Side-chain requirements for a minibinder against a MarR family regulator

The target was a transcriptional regulator of the MarR family from Bacillota, possibly one domain of the full protein. The site lay on a charged helical face and its neighbouring loops and strand. All structures and outcomes described here were computed, and none was measured.

Target sequence: MHSQQELARFREIIRLLGKNINFFDKFGASCCGISASQWQVIWEIGSAGEISLNEVAALLNLDSSTMSRAINNLAAQDVVQRQTDPVDRRYVKIHLTPKGMDFYRRMEEMIERYYGTVLYSIPADKRNQVTESLELLLKALQENKCC

Starting binder, 94 residues: SIHFLMNVFRGDYFVKFYEKDGEIKAFAYNSKEGTQYTFRIKGDSIVVKEIGEPREREVSFDDLDEEEREMVEIWREHEPEVRERFERVLELLR

Computed backbone of the complex, before any changes:
Amino acid sequence: MHSQQELARFREIIRLLGKNINFFDKFGASCCGISASQWQVIWEIGSAGEISLNEVAALLNLDSSTMSRAINNLAAQDVVQRQTDPVDRRYVKIHLTPKGMDFYRRMEEMIERYYGTVLYSIPADKRNQVTESLELLLKALQENKCC
Amino acid sequence: SIHFLMNVFRGDYFVKFYEKDGEIKAFAYNSKEGTQYTFRIKGDSIVVKEIGEPREREVSFDDLDEEEREMVEIWREHEPEVRERFERVLELLR
Repeated sequence: MHSQQELARFREIIRLLGKNINFFDKFGASCCGISASQWQVIWEIGSAGEISLNEVAALLNLDSSTMSRAINNLAAQDVVQRQTDPVDRRYVKIHLTPKGMDFYRRMEEMIERYYGTVLYSIPADKRNQVTESLELLLKALQENKCC
Repeated sequence: SIHFLMNVFRGDYFVKFYEKDGEIKAFAYNSKEGTQYTFRIKGDSIVVKEIGEPREREVSFDDLDEEEREMVEIWREHEPEVRERFERVLELLR
């Protein structure tokens, strides 16, 4: 019916959402000596608890050598610890140290506080509608991945 | 694949609930001791693995140490909400 205008509005909303919800840009500059890219690595490791180097690399779309250097830098700061898998030495498992967990926990608190603020800015009777609409959007994006 | 369910911040404990392989699991960090675990509840037991250690152990609710008791308490306190979110994740994955 009004598909040209509808598509244009949808496209612009998606663009603005992407610009506004980038956690790592928002939090990367707020703490001592940790870049936005390092926060992204810390967040992925913390979210998994324990994860292989290859898995983190895949999640961040980085090759293994670039990821290994990033992990080495964080290990030198006592933020992460790596260990060789006892069954297959090619697999390197990574977890956060207590120092790294303190960074991760603080980031999680800030993320939840921020999204709490955003959620509570939405009228209470519309919050479920917004969440359901986002779930539909997510499903549509997952079913139609760009090649 | 791992799906986030809920974070809990309670005293010295940070606990993250997640879905993995169709099950509810949790990660726990005790900031006072610097210890980290993954765990799940199985009937009347906690199945727990310390991060960095190779083996998992199953501990009956009658035999819990202090950290295991705290993890079980946090799990029990939040289980209704965690299970509701878990069911929504399963629906999304279908």

The binder initially presented its β-sheet to the target. Its Phe9, Phe14, Phe27 and Tyr29 lay across a surface including the target's Pro98, Met101, Tyr104, Arg105 and Glu108, with polar contacts from the binder's Asn7, Lys16, Gln36 and Lys49. In each round, a script made replacements in the baseline, the best design so far, and the variant was compared with it.

Round 1 combined Y29L, Q36L, K49E and L92F, and the predicted effect was strongly negative. No reliable binding pose remained. The binder's Tyr29 had hydrogen-bonded to the target's Asp102 and Pro98 backbone, and its Gln36 to the Leu96 backbone. Leucine side chains can do neither. K49E also put an acid where lysine had paired with the target's Glu50, so several losses could have contributed.

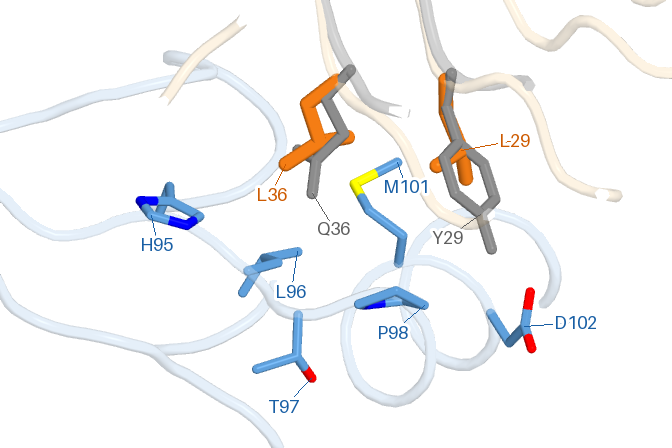
Q36L and Y29L overlaid on the earlier pose near Leu96, Pro98 and Asp102, with old side chains gray, new ones orange and target residues blue. Here and below, any dashes link polar atoms that lie close in one sampled model; the text counts only contacts that most of the models share.

In round 2, F27Y, Y29F, Q36Y and L92K were heavily disfavored by the calculation, which could not place the binder with confidence. Phenylalanine kept the ring at position 29 but lacked its hydrogen-bonding hydroxyl, while tyrosine at 36 was perhaps too bulky beside the target's Leu96 and Met101.

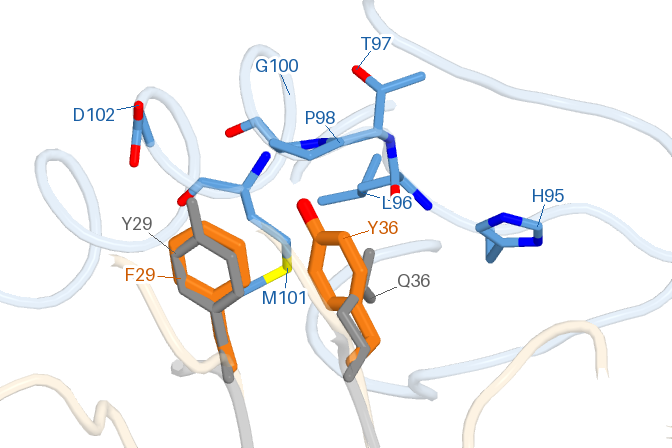
Q36Y and Y29F on the earlier pose, with the target's Leu96, Pro98, Met101 and Asp102.

With F4L, F9Y, F14Y and I51V in round 3, the modelled interface deteriorated. Both new tyrosines hydrogen-bonded to the target's Glu108, but position 9 no longer packed against Glu108 and Glu109, nor position 14 against Tyr104 and Arg105. Val51 retained the isoleucine's partners. The added bonds apparently did not repay the lost packing.

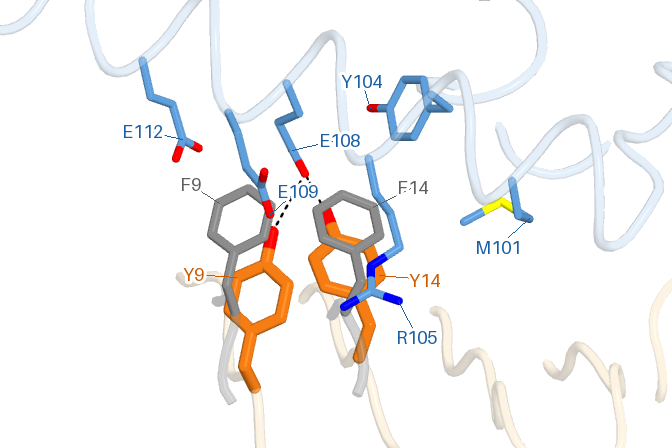
F14Y and F9Y beside the target's Tyr104, Arg105, Glu108 and Glu109.

Round 4 introduced K16Q, Y29F, Q36R and L92A, which were predicted to destabilize the complex severely. No dependable pose emerged. The Tyr29 hydroxyl was again missing, and the binder's Lys16, which had bonded to the target's Tyr104, became shorter and neutral. Their effects could not be separated from the accompanying replacements.

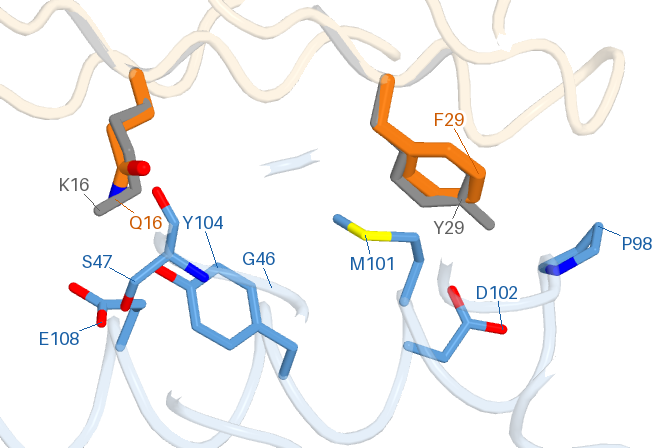
Y29F and K16Q on the earlier pose, with the target's Ser47, Asp102 and Tyr104.

Round 5 brought I2R, R10D, K20R and G34K, and the predicted effect was positive. Where Ile2 had made no lasting contact, Arg2 donated hydrogen bonds to the target's Ser47 and Ala48 backbone. Where Gly34 had only grazed the target's Pro98, Lys34 packed against it and formed a salt bridge with Asp102. Positions 10 and 20 stayed clear, so long cationic side chains reaching target oxygens were the likeliest source of the gain. This variant became the baseline.

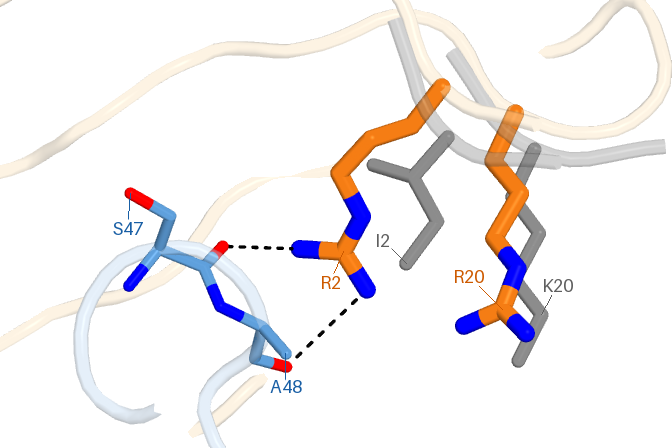
I2R and K20R, shown with the target's Ser47 and Ala48.

The calculation strongly disfavored K16L, F27N, K49E and E53Q in round 6, and gave no trustworthy pose. In the baseline, the binder's Lys16 bridged to the target's Glu108 as well as bonding to Tyr104, roles that leucine cannot fill. The pairing with the target's Glu50 and the ring against Gly49 and Met101 were removed too, leaving the cause unresolved.

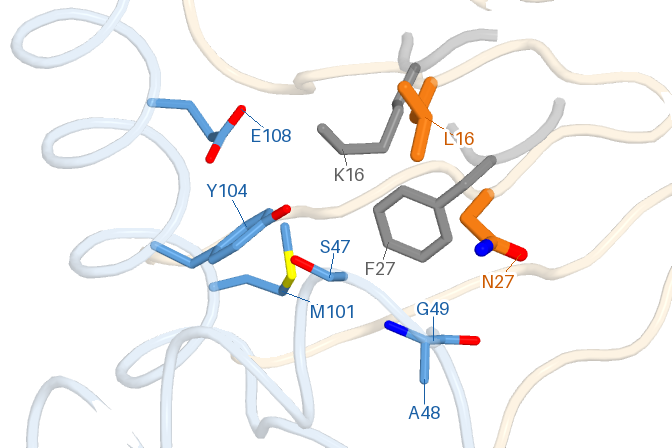
K16L and F27N on the earlier pose, near the target's Gly49, Met101, Tyr104 and Glu108.

Round 7 paired R2T with F14Q, and the modelled interface deteriorated sharply, to the point that its geometry was uncertain. The binder's Phe14 had rested on the target's Met101, Tyr104, Arg105 and Glu108, whose hydrocarbon portions suit a flat nonpolar ring. Since the starting design had docked without Arg2, losing that ring seemed the larger problem.

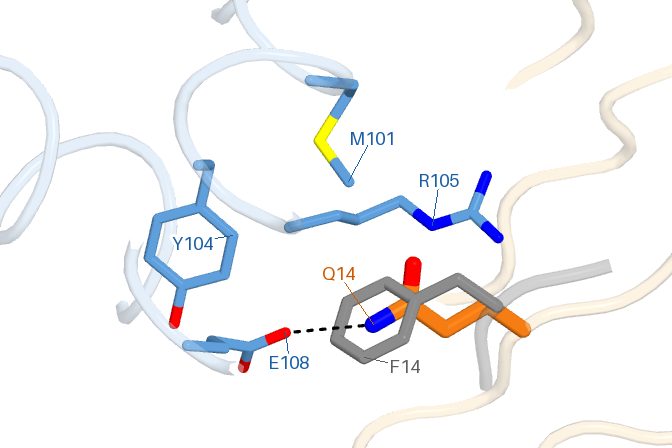
F14Q among the target's Met101, Tyr104, Arg105 and Glu108.

For F9P, K16T, S31D and L92M, in round 8, the predicted effect was very negative, with no settled pose. Proline removed the ring lying along the target's Arg105, Glu108 and Glu109, and may have distorted the binder's first strand. Threonine lacked the reach and charge of Lys16, and Asp31 placed an acid near the target's Asp102.

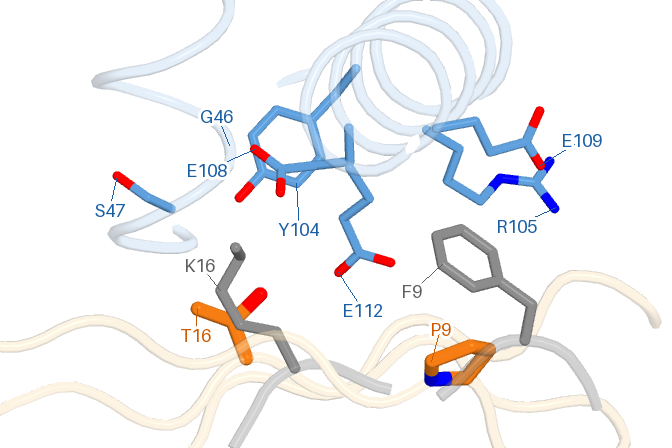
K16T and F9P on the binder, with the target's Tyr104, Arg105, Glu108 and Glu109.

Round 9 tested F4H, F14I, P54S and L92K, a set predicted to destabilize the complex greatly. The binder could not be positioned reliably. Isoleucine kept position 14 hydrophobic, but its branched shape may have covered the target's Met101 and Tyr104 less well than a ring. Leu92, which had packed against the target's Glu135, changed simultaneously.

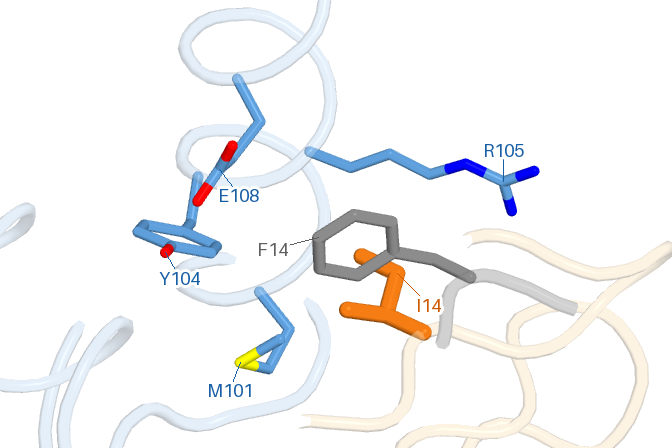
F14I facing the target's Met101, Tyr104, Arg105 and Glu108.

Y13V and A28Y followed in round 10, and the modelled interface improved. Val13 only brushed the target's Arg105, and Tyr28, like the alanine before it, made no stable contact. Elsewhere, the binder's Gly11 backbone gained a hydrogen bond to Arg105, while its Leu92 left the target's Glu135. The benefit may have been indirect, through the seating of the sheet and loop. Both replacements entered the baseline.

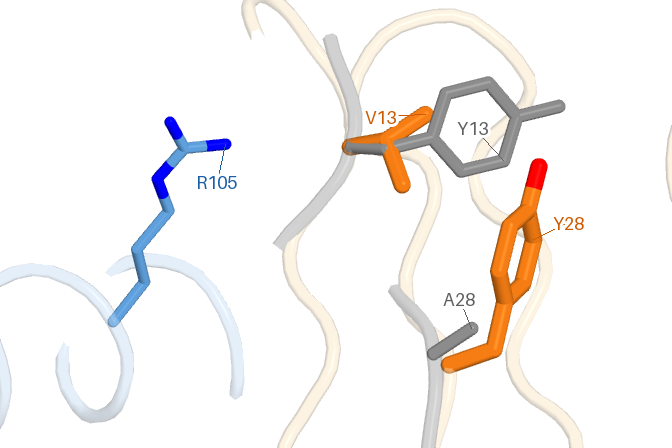
Y13V and A28Y, shown with the target's Arg105.

In round 11, N7Y, F27M, K49P and E53Q had a markedly negative predicted effect, and no credible pose was found. The binder's small Asn7 amide had hydrogen-bonded to the target's Glu108 and Glu112, an arrangement tyrosine would probably not reproduce. Proline at 49 both removed the charge opposite the target's Glu50 and risked disrupting a strand.

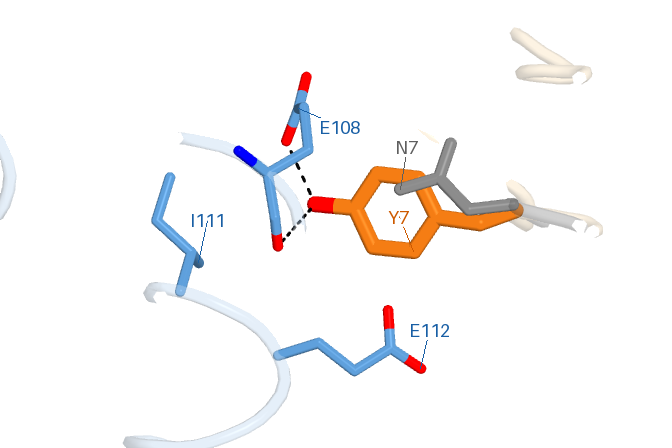
N7Y next to the target's Glu108, Ile111 and Glu112.

Round 12 made D10E and K16A, which the calculation disfavored by a wide margin. The pose became indeterminate. D10E was a conservative change with only a marginal contact to the target's Arg105 at stake, whereas alanine at 16 abandoned both Tyr104 and Glu108. This was the clearest indication that the binder's Lys16 mattered, although it was not a single replacement.

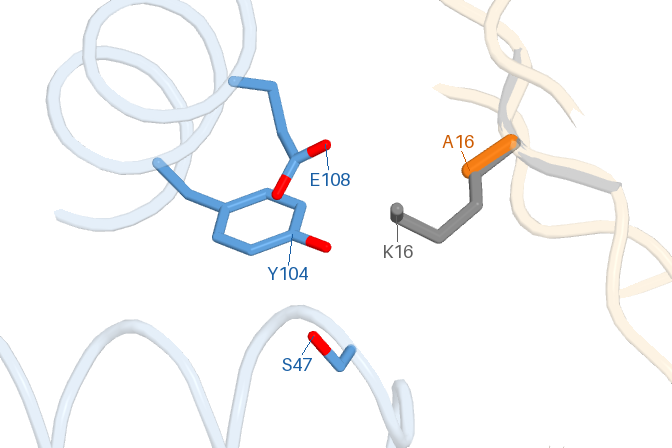
K16A on the earlier pose, with the target's Ser47, Tyr104 and Glu108.

Together, F14Q and Q36Y in round 13 were predicted to destabilize the complex substantially, again leaving no convincing pose. Both binder residues had packed on the target's Met101, and Gln36 had also bonded to the Leu96 backbone. Moving an aromatic ring from one position to the other evidently did not compensate.

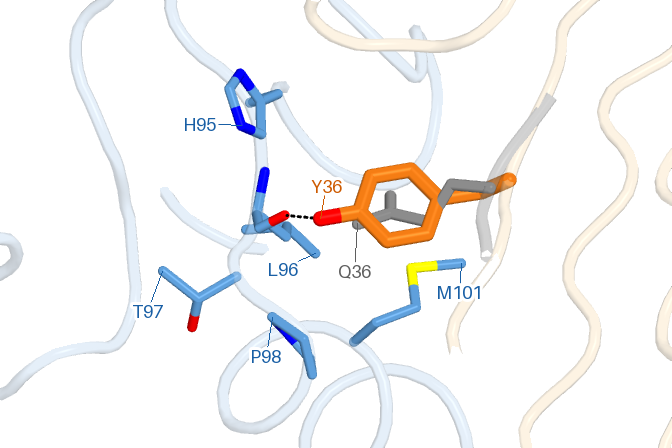
Q36Y beside the target's Leu96, Pro98 and Met101.

The modelled interface deteriorated greatly with F4P, V13P, I46L and V59I in round 14. A pose persisted, but none of the new residues held a contact. The binder's Tyr29 lost its bond to the target's Pro98 backbone and gained packing on Arg105. Proline lacks the backbone NH used in strand pairing, so the sheet may have been disturbed.

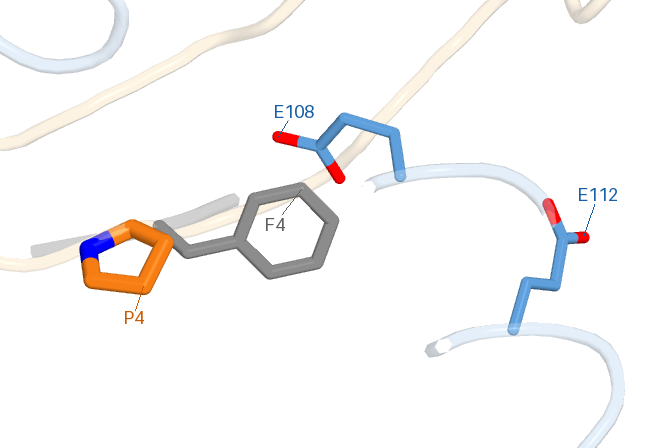
F4P near the target's Glu108 and Glu112.

Round 15 comprised V13L, Y29R, Q36M and I51L, and was strongly disfavored by the calculation, without a well-defined pose. Arginine might in principle have paired with the target's Asp102, but it removed the ring packed against Pro98 and Met101. Methionine at 36 could not donate the hydrogen bond to the target's Leu96.

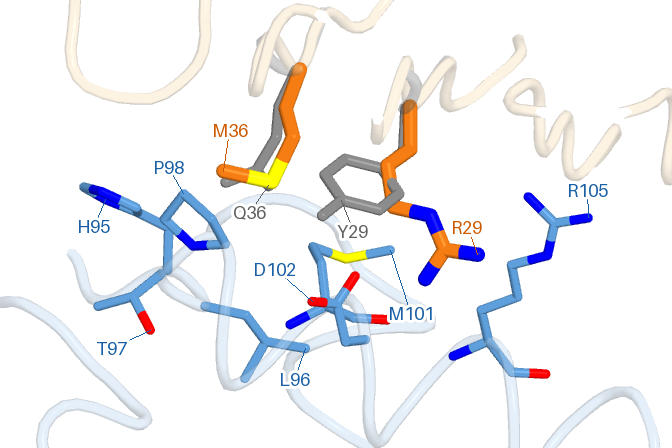
Y29R and Q36M on the earlier pose, near the target's Leu96, Pro98, Met101 and Asp102.

In round 16, F4V, F27N, E68Q and R85N were predicted to stabilize the complex. Phe4 had scarcely reached the target's Glu108 and Glu112, whereas Val4 packed on Trp43. Asn27 exchanged the ring's packing on the target's Gly49 and Met101 for a hydrogen bond to the Ser47 backbone, and the binder's Lys16 now also leaned on Ser47. Positions 68 and 85, in the binder's helix, made no lasting contact. The set became the baseline, and its success suggested that F27N alone had not caused the deterioration in round 6.

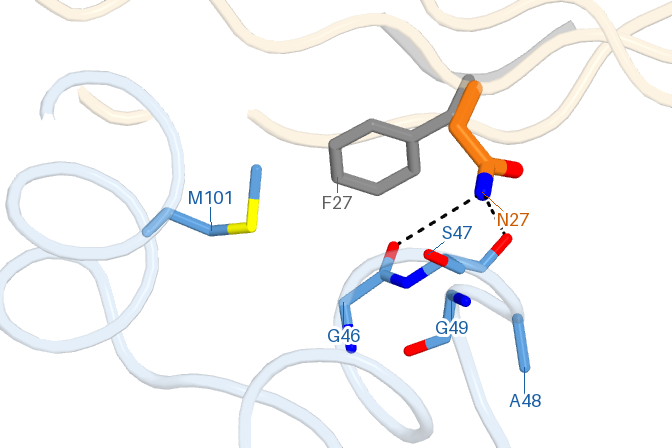
F27N with the target's Ser47, Gly49 and Met101.

Round 17 applied Y29H, K34Y, G52T and R88E, with a strongly negative predicted effect. His29 packed on the target's Met101 and Tyr104 but lost the bonds to Pro98 and Asp102. Tyr34 offered Asp102 a hydrogen bond in place of a salt bridge, and Thr52 bonded to the target's Gln83 instead of Glu50. Glu88 faced the target's Glu135 with a like charge where arginine had paired with it. The binder's Lys16 also left Tyr104, and its Asp12 backbone left Arg105, suggesting a broader shift.

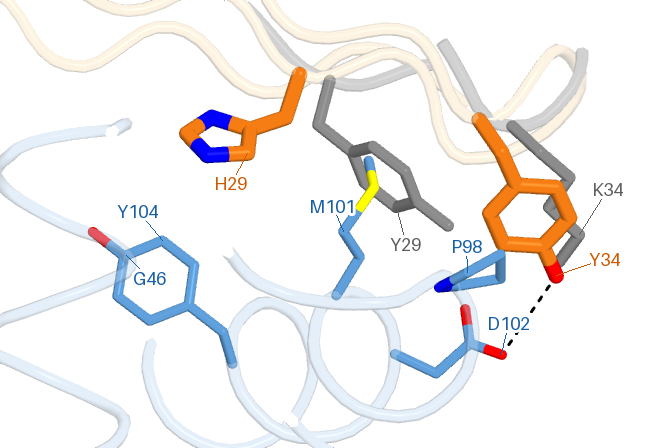
Y29H and K34Y among the target's Pro98, Met101, Asp102 and Tyr104.

With V4F and D12Y in round 18, the modelled interface deteriorated severely and no secure pose remained. V4F reversed the replacement that had reached the target's Trp43, though earlier baselines had tolerated phenylalanine. Asp12 had bonded to the target's Arg105 through its backbone, so tyrosine may have altered the loop's shape or removed a helpful nearby charge.

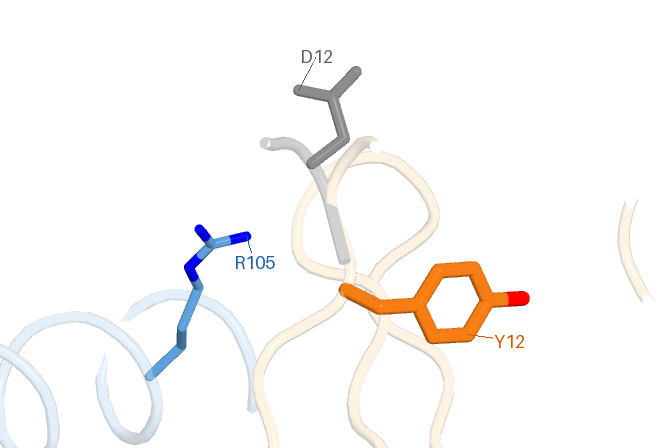
D12Y on the earlier pose, beside the target's Arg105.

The best design overall was that of round 16, carrying the replacements from rounds 5, 10 and 16. Its interface was modelled with confidence and was far more favorable than the starting one. In this model, the binder's Arg2 and Arg20 also formed salt bridges with the target's Glu44 and Glu55, respectively.

Final binder: SRHVLMNVFDGDVFVKFYERDGEIKANYYNSKEKTQYTFRIKGDSIVVKEIGEPREREVSFDDLDEEQREMVEIWREHEPEVRENFERVLELLR

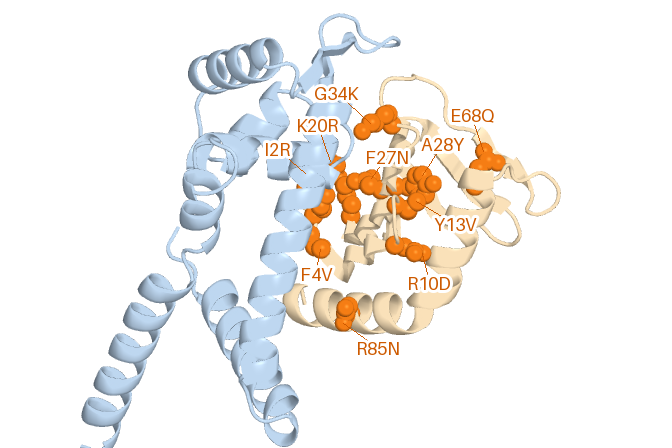
The final complex, with the target pale blue, the binder pale orange and side chains that differ from the start as orange spheres.

Because replacements were always made in groups, the preferences of individual positions remained inferences. The predictions favored phenylalanine at binder positions 9 and 14, lying on the target helix from Met101 to Glu112. Around these they favored well-placed hydrogen-bond donors: Asn7 for the target's Glu108, Lys16 for Tyr104 and Glu108, Tyr29 for Pro98 and Asp102, and Gln36 for Leu96. At the margins, they favored basic side chains at binder positions 2, 20, 34, 49 and 88, each opposite a target acid. A compact valine at 4 suited the target's Trp43, and asparagine at 27 suited its Ser47 backbone. The calculation disfavored variants that shortened or neutralized the binder's Lys16, replaced its Phe14, Tyr29 or Gln36, put prolines in its strands, or set acids against the target's Glu50 and Glu135.